Scientist: A phenylalanine sits in a loop at this site on the target, a eukaryotic peptidyl-prolyl cis-trans isomerase, and our binder is a nanobody.

The target's sequence: MFGPTATASHVLVKDRARAEALKAEIEADVAGGAPLRAKFARVAEQHSTCPSAKKGGELGAFKPGQMVKEFDAVVFSGEIGAVLGPVDTQFGSHLILVTDREEAKK

The starting nanobody: EVQLVESGGGLVRAGGSLRLSCAASLRLFIDNDKVVGWFRQDPGKEREFVAAIILKVGAASYPDSVKGRFTISKDNARNAVYLQMNNLKPEDTAVYYCAVDEAFRVSPKFYDYWGQGTQVTVSS

Numbering runs sequentially along each chain. How do the two meet?

Colleague: The structures and binding effects here are inferred by computation, not observed. That phenylalanine is the target's F91, and the binder's CDR2 rests against it. CDR1 lies by the target's P51 and K54, while CDR3 reaches toward its H10 and H94 and runs along its Q66–V68 loop. Each round makes swaps in the reference, the best binder so far.

Scientist: Would I54Y/F104I make the binder better?

Colleague: Probably not; it is predicted to be far worse. The binder's I54, in CDR2, leans on the target's F91, and its F104, in CDR3, fills a pocket lined by H10, L59, M67, F71, F91 and H94. The variant has no reliable pose, so neither swap can be singled out.

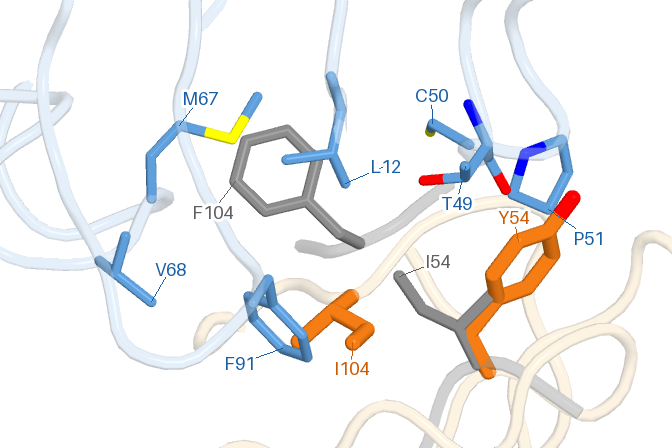
F104I/I54Y laid onto the earlier pose near the target's M67 and F91, with old side chains gray, new ones orange and target residues blue. Only one of the repeated predictions is pictured each time, with dashes for its possible hydrogen bonds; the text goes by what most predictions agree on, which may be fewer bonds.

Scientist: Is A103W/F110Y harmful or helpful?

Colleague: Very harmful, by prediction. In CDR3, A103 only grazes the target's C50, P51 and L59, while F110 lies against its F62 and Q66. Both swaps add bulk, which may not fit, but the resulting placement is too uncertain to tell.

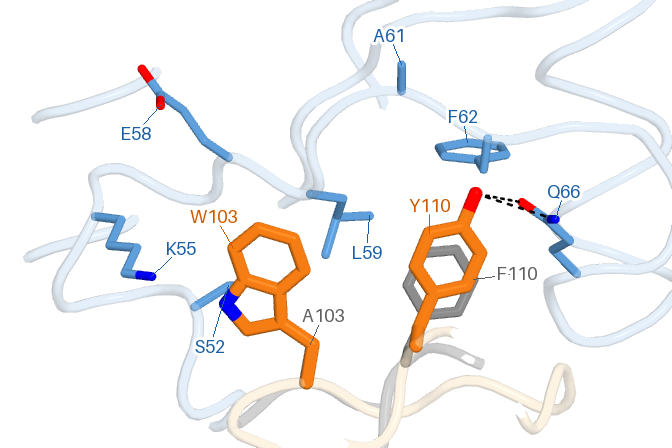
A103W/F110Y with the target's L59, F62 and Q66.

Scientist: Does the I54Y/A60W variant bind less well than the reference?

Colleague: Yes, it is expected to bind much less well. The binder's I54 rests on the target's F91, and its A60 skims Q90 and F91. Two large rings might crowd this stretch of CDR2, though no dependable pose emerges to show it.

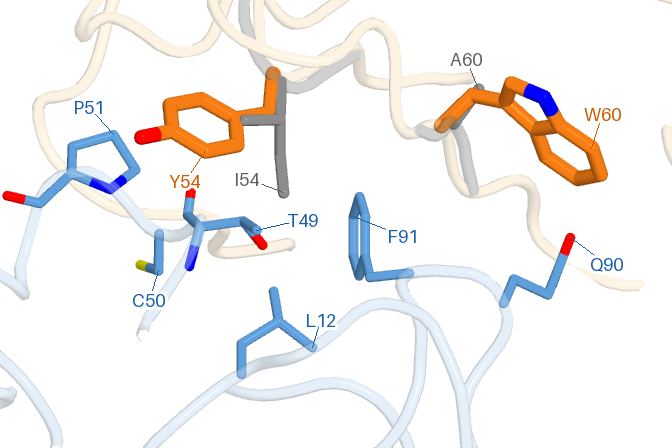
I54Y/A60W laid onto the earlier pose near the target's P51, Q90 and F91.

Scientist: In what direction, if any, would F104L move binding?

Colleague: Upward, in the prediction, so L104 joins the reference. Phenylalanine touches much of the target's pocket, whereas leucine packs only against F91. A smaller hydrophobic side chain may sit more comfortably, but the contacts alone don't explain the gain.

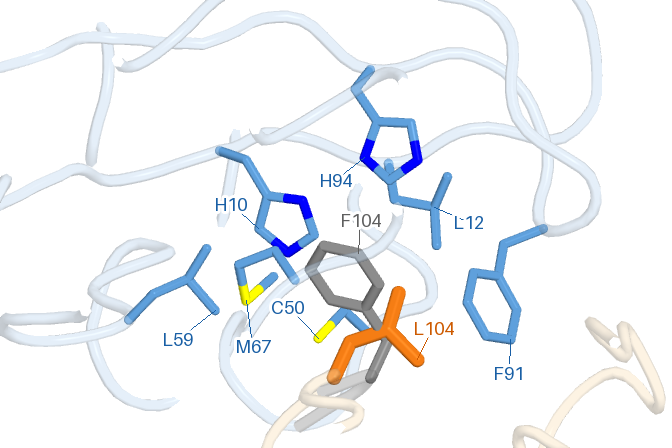
F104L with the target's H10, M67, F91 and H94.

Scientist: How would you categorise A60Q: affinity-enhancing, reducing or neutral?

Colleague: Affinity-reducing, as computed. Like alanine, glutamine hardly reaches the target's Q90 and F91, and the binder's neighbouring S61 loses a hydrogen bond to Q90. The longer side chain may unsettle CDR2 while adding nothing.

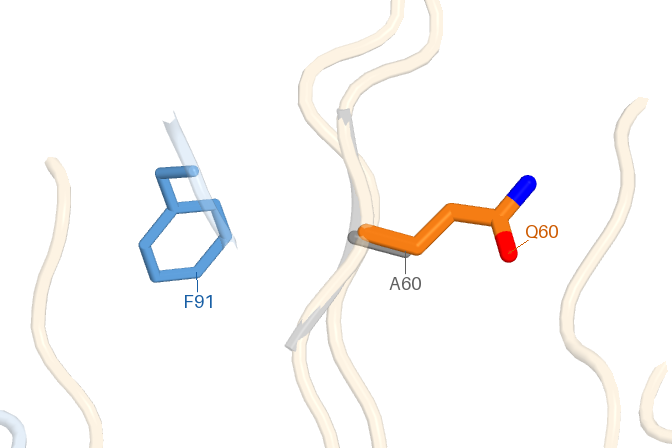
A60Q beside the target's F91.

Scientist: Would the L104Y/F110Y variant outcompete the reference?

Colleague: No, it would plausibly lose by a wide margin. Tyrosines replace both the leucine on the target's F91 and the phenylalanine on its F62 and Q66, and the complex becomes uncertain. Either hydroxyl could be awkward to bury.

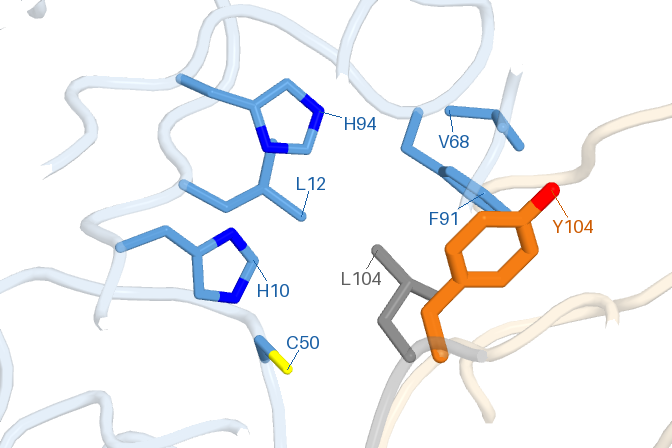
L104Y laid onto the earlier pose near the target's H10, F91 and H94.

Scientist: Would D33Y improve the binder?

Colleague: Probably not; the prediction is much worse. D33, in CDR1, touches the target's P51 and forms a salt bridge with its K54. Tyrosine lies against both but cannot pair charges. The ring may be too bulky here; this round doesn't establish that the bridge itself is needed.

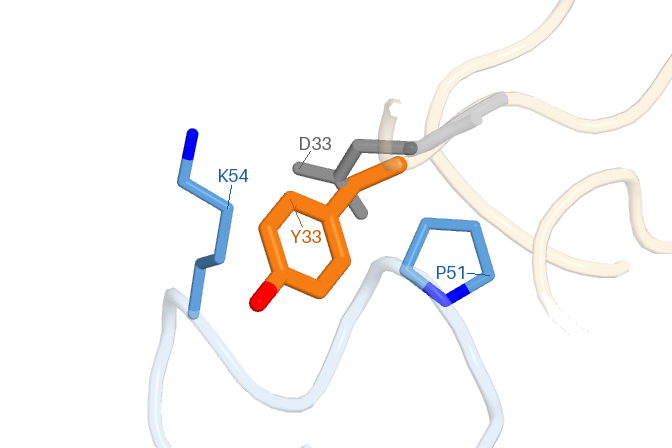
D33Y with the target's P51 and K54.

Scientist: Does I54F hurt or help?

Colleague: It is predicted to hurt badly. Isoleucine packs against the target's F91, but with phenylalanine the binder finds no convincing position. This swap stands alone, so I infer that position 54 has little room for a ring, which could also account for the I54Y rounds.

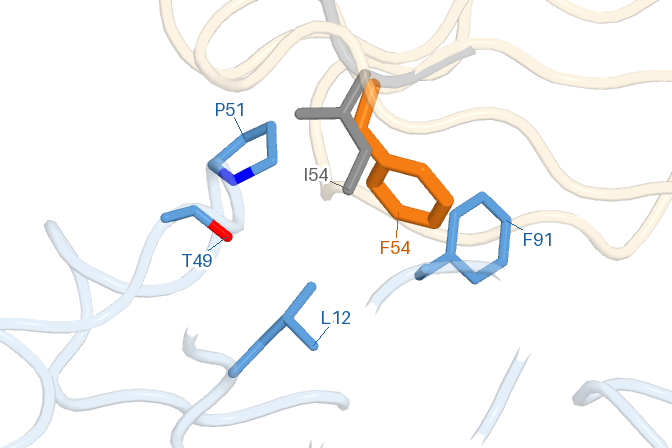
I54F laid onto the earlier pose near the target's T49, P51 and F91.

Scientist: Does the E102M variant bind less well than the reference?

Colleague: Yes, far less well, as modelled. E102, in CDR3, brushes the target's P51, S52 and K54. Methionine no longer reaches K54, and the binder's D33 now packs against that lysine. An acid may suit this positively charged helix, though such faint contacts hardly explain so large a drop.

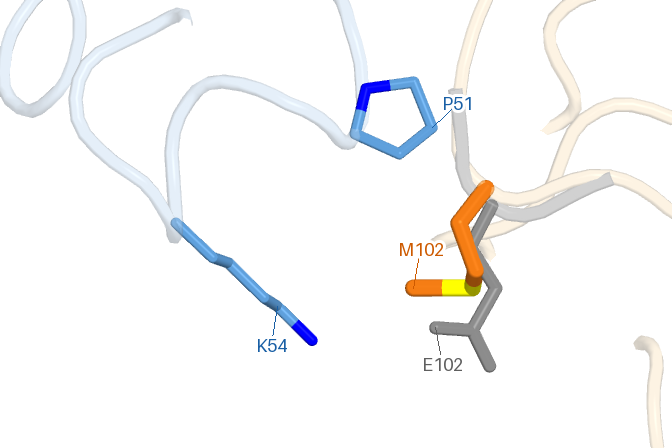
E102M with the target's P51 and K54.

Scientist: Which way, if any, would S61N/F110H move binding?

Colleague: Downward, by prediction. In CDR2, N61 stays against the target's Q90 and F91 but lacks serine's hydrogen bond to Q90. In CDR3, H110 gains a hydrogen bond to the target's Q66 and gives up F62. Elsewhere the binder's E102 pairs with K55 and its L104 reaches C50, while its D64 loses a salt bridge to K69 and its V106 stops packing on Q66. The losses seem to outweigh the gains.

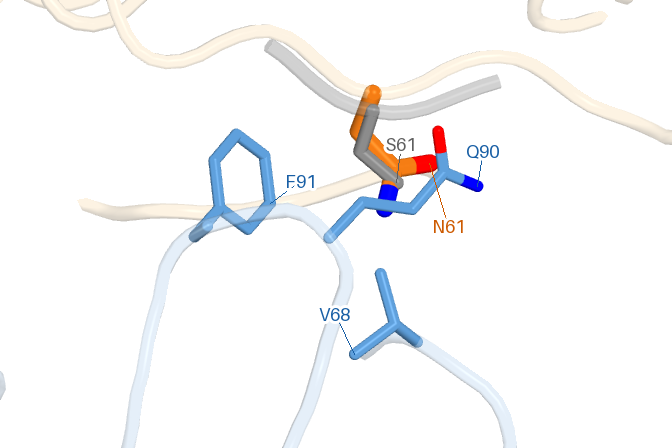
S61N with the target's V68, Q90 and F91.

Scientist: What category of effect does L104F/V106T have?

Colleague: Strongly affinity-reducing, in the prediction. The binder's V106 packs against the target's Q66 and M67, with a backbone-to-backbone hydrogen bond to Q66. Threonine makes that position polar, while L104F undoes the earlier gain beside F91. Both may contribute, but there is no trustworthy pose.

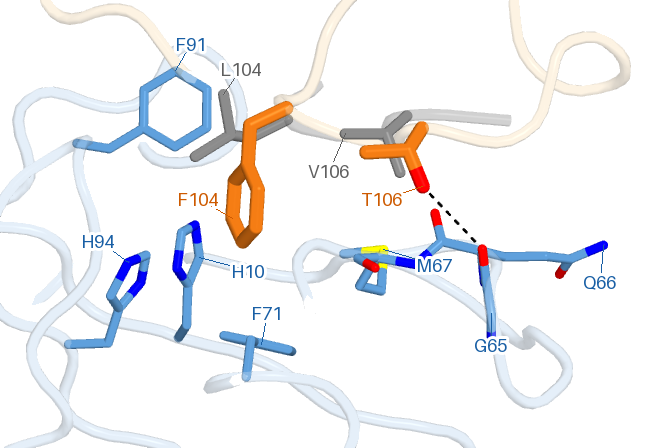
L104F/V106T with the target's Q66, M67, F91 and H94.

Scientist: Would E102W/V106H outcompete the reference?

Colleague: No, it is expected to fall far behind. It removes the acid near the target's K54 and puts a polar ring where valine meets its Q66 and M67. Either could be a mismatch; the new contacts can't be read with confidence.

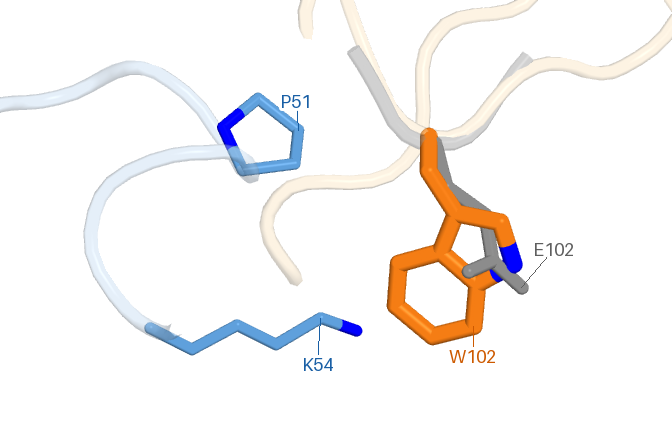
E102W laid onto the earlier pose near the target's P51 and K54.

Scientist: Would R105E make a better binder?

Colleague: Probably not; it is computed to be far worse. R105, in CDR3, lies against the target's M67, and glutamate leaves the binding arrangement unresolved. A shorter, negatively charged side chain may be a poor partner for that hydrophobic surface.

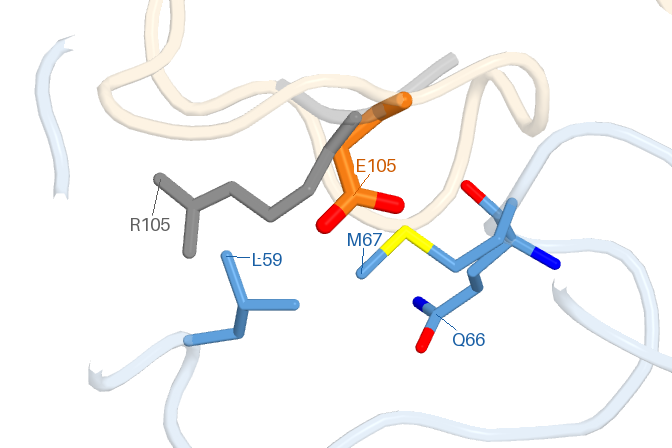
R105E with the target's L59, Q66 and M67.

Scientist: Is D33N/V106I harmful or helpful?

Colleague: Helpful, the prediction says, and both swaps enter the reference. The binder's I106 keeps the backbone hydrogen bond and the packing with the target's Q66 and M67, and its extra carbon reaches V68. N33 stays on the target's P51 without the K54 salt bridge, so that bridge looks dispensable. Fuller hydrophobic contact is a plausible reason, though the credit belongs to the pair.

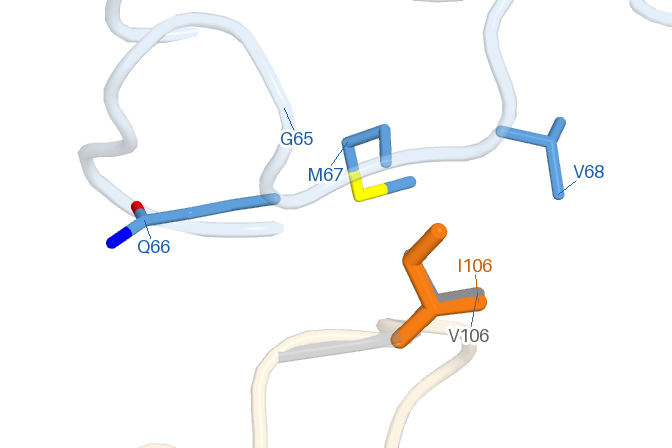
V106I with the target's Q66, M67 and V68.

Scientist: Does the L104I/R105M variant bind less well than the reference?

Colleague: No, it is predicted to bind better, and both swaps are kept. Where leucine packs only against the target's F91, I104 also meets H10, C50 and M67. M105 trades arginine's hydrogen bond to the target's L59 backbone for packing against L59, and keeps M67. Together they seem to fit this largely hydrophobic patch more closely. It also suggests that I54Y was the trouble in the first round.

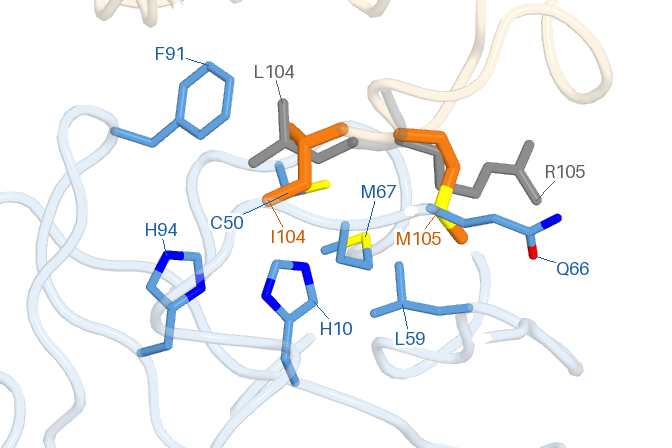
L104I/R105M with the target's H10, C50, L59, M67 and F91.

Scientist: In what direction, if any, would A59M/S107D move binding?

Colleague: In neither; predicted binding stays about level, so the reference stands. In CDR2, M59 touches the target's F91 just as alanine does. In CDR3, D107 adds a hydrogen bond to the target's Q66, which serine already lies against. That bond may simply replace one with water.

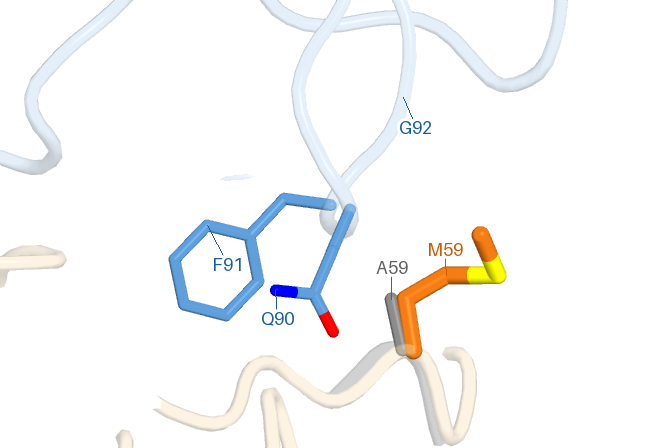
A59M with the target's Q90, F91 and G92.

Scientist: Where would you class A103V/F110D for affinity?

Colleague: As sharply affinity-reducing, by computation. The binder's V103 gains packing on the target's L59, but its D110 exchanges the ring's contacts with F62 and Q66 for a hydrogen bond to Q66. The binder's M105 shifts from L59 to Q66, and its I106 stops packing there. As with F110H, leaving F62 uncovered may be costly, though neither swap is tested alone.

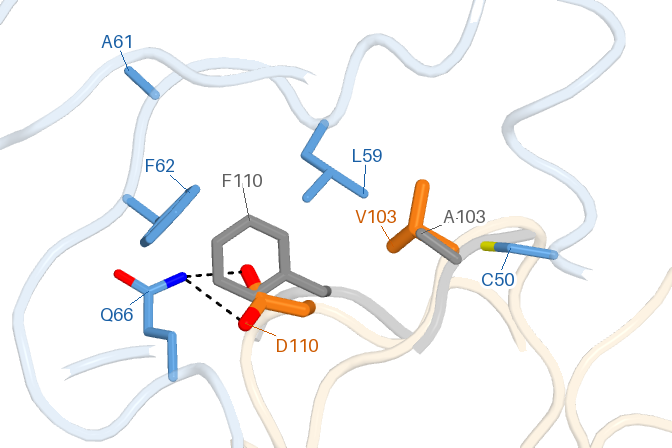
F110D/A103V with the target's L59, F62 and Q66.

Scientist: Would the I54V/I104K variant outcompete the reference?

Colleague: No, it would plausibly lose heavily. Valine shortens a side chain resting on the target's F91, and lysine brings a charge to the pocket formed by its H10, C50, M67 and F91. Burying that charge could be expensive, but without a credible pose I can't divide the blame.

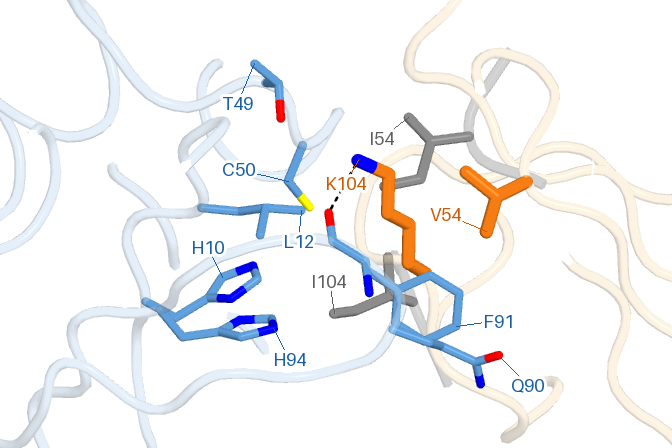
I104K/I54V with the target's H10, C50, F91 and H94.

Scientist: Would A60L/S61I make the binder better?

Colleague: Probably not; it looks far worse in the prediction. The binder's L60 still only skims the target's Q90 and F91. Its I61 keeps both contacts and adds V68, but its A52 comes away from F91. Extra bulk may be levering CDR2 out of place.

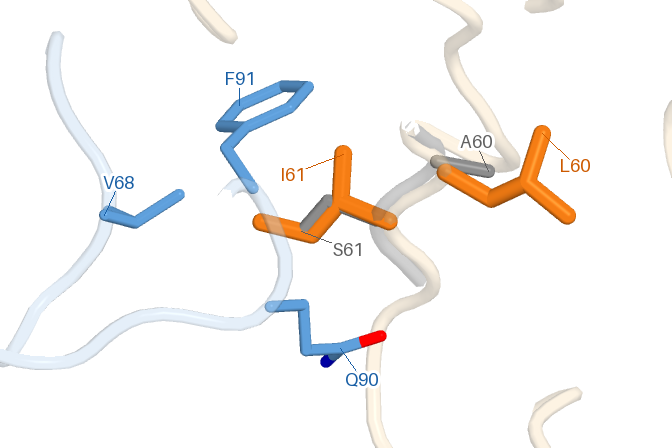
S61I/A60L with the target's V68, Q90 and F91.

Scientist: Which design comes out best overall?

Colleague: The one carrying D33N/F104I/R105M/V106I. It has a confidently modelled interface and is predicted to bind far better than the start.

Its sequence: EVQLVESGGGLVRAGGSLRLSCAASLRLFIDNNKVVGWFRQDPGKEREFVAAIILKVGAASYPDSVKGRFTISKDNARNAVYLQMNNLKPEDTAVYYCAVDEAIMISPKFYDYWGQGTQVTVSS

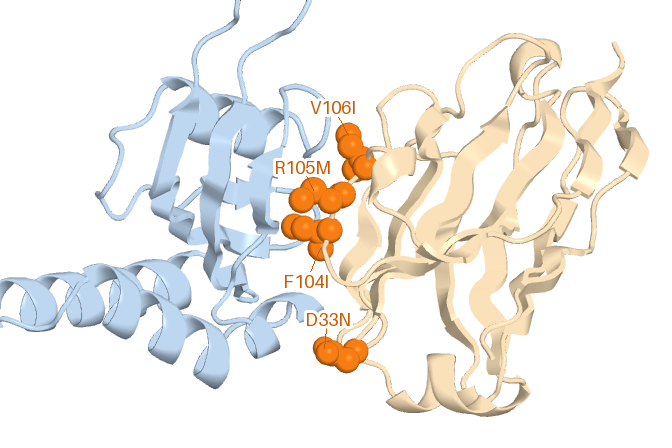
The whole final complex, with the target pale blue, the binder pale orange and side chains that differ from the start as orange spheres.

Scientist: So what does this target want from a binder?

Colleague: The predictions favor medium-sized hydrophobic side chains at the tip of CDR3. The binder's I104 sits among the target's H10, C50, M67 and F91, its M105 covers L59 and M67, and its I106 lies along Q66–V68 with a backbone hydrogen bond to Q66. They also favor keeping the binder's F110 against the target's F62.

Around the target's F91, they favor a compact CDR2, with I54 retained and small residues at 60 and 61, while the backbone of the binder's Y62 hydrogen-bonds to the target's Q90. Near the target's P51 and K54, they favor a small polar residue at binder position 33 and glutamate at 102, which forms a salt bridge with K54 in the final model.

The clearest things to avoid are rings at binder positions 33 and 54, methionine in place of E102, an acid at 105 and glutamine at 60. Polar or charged residues at 104, 106 and 110 also look unfavorable, though that evidence comes only from paired swaps.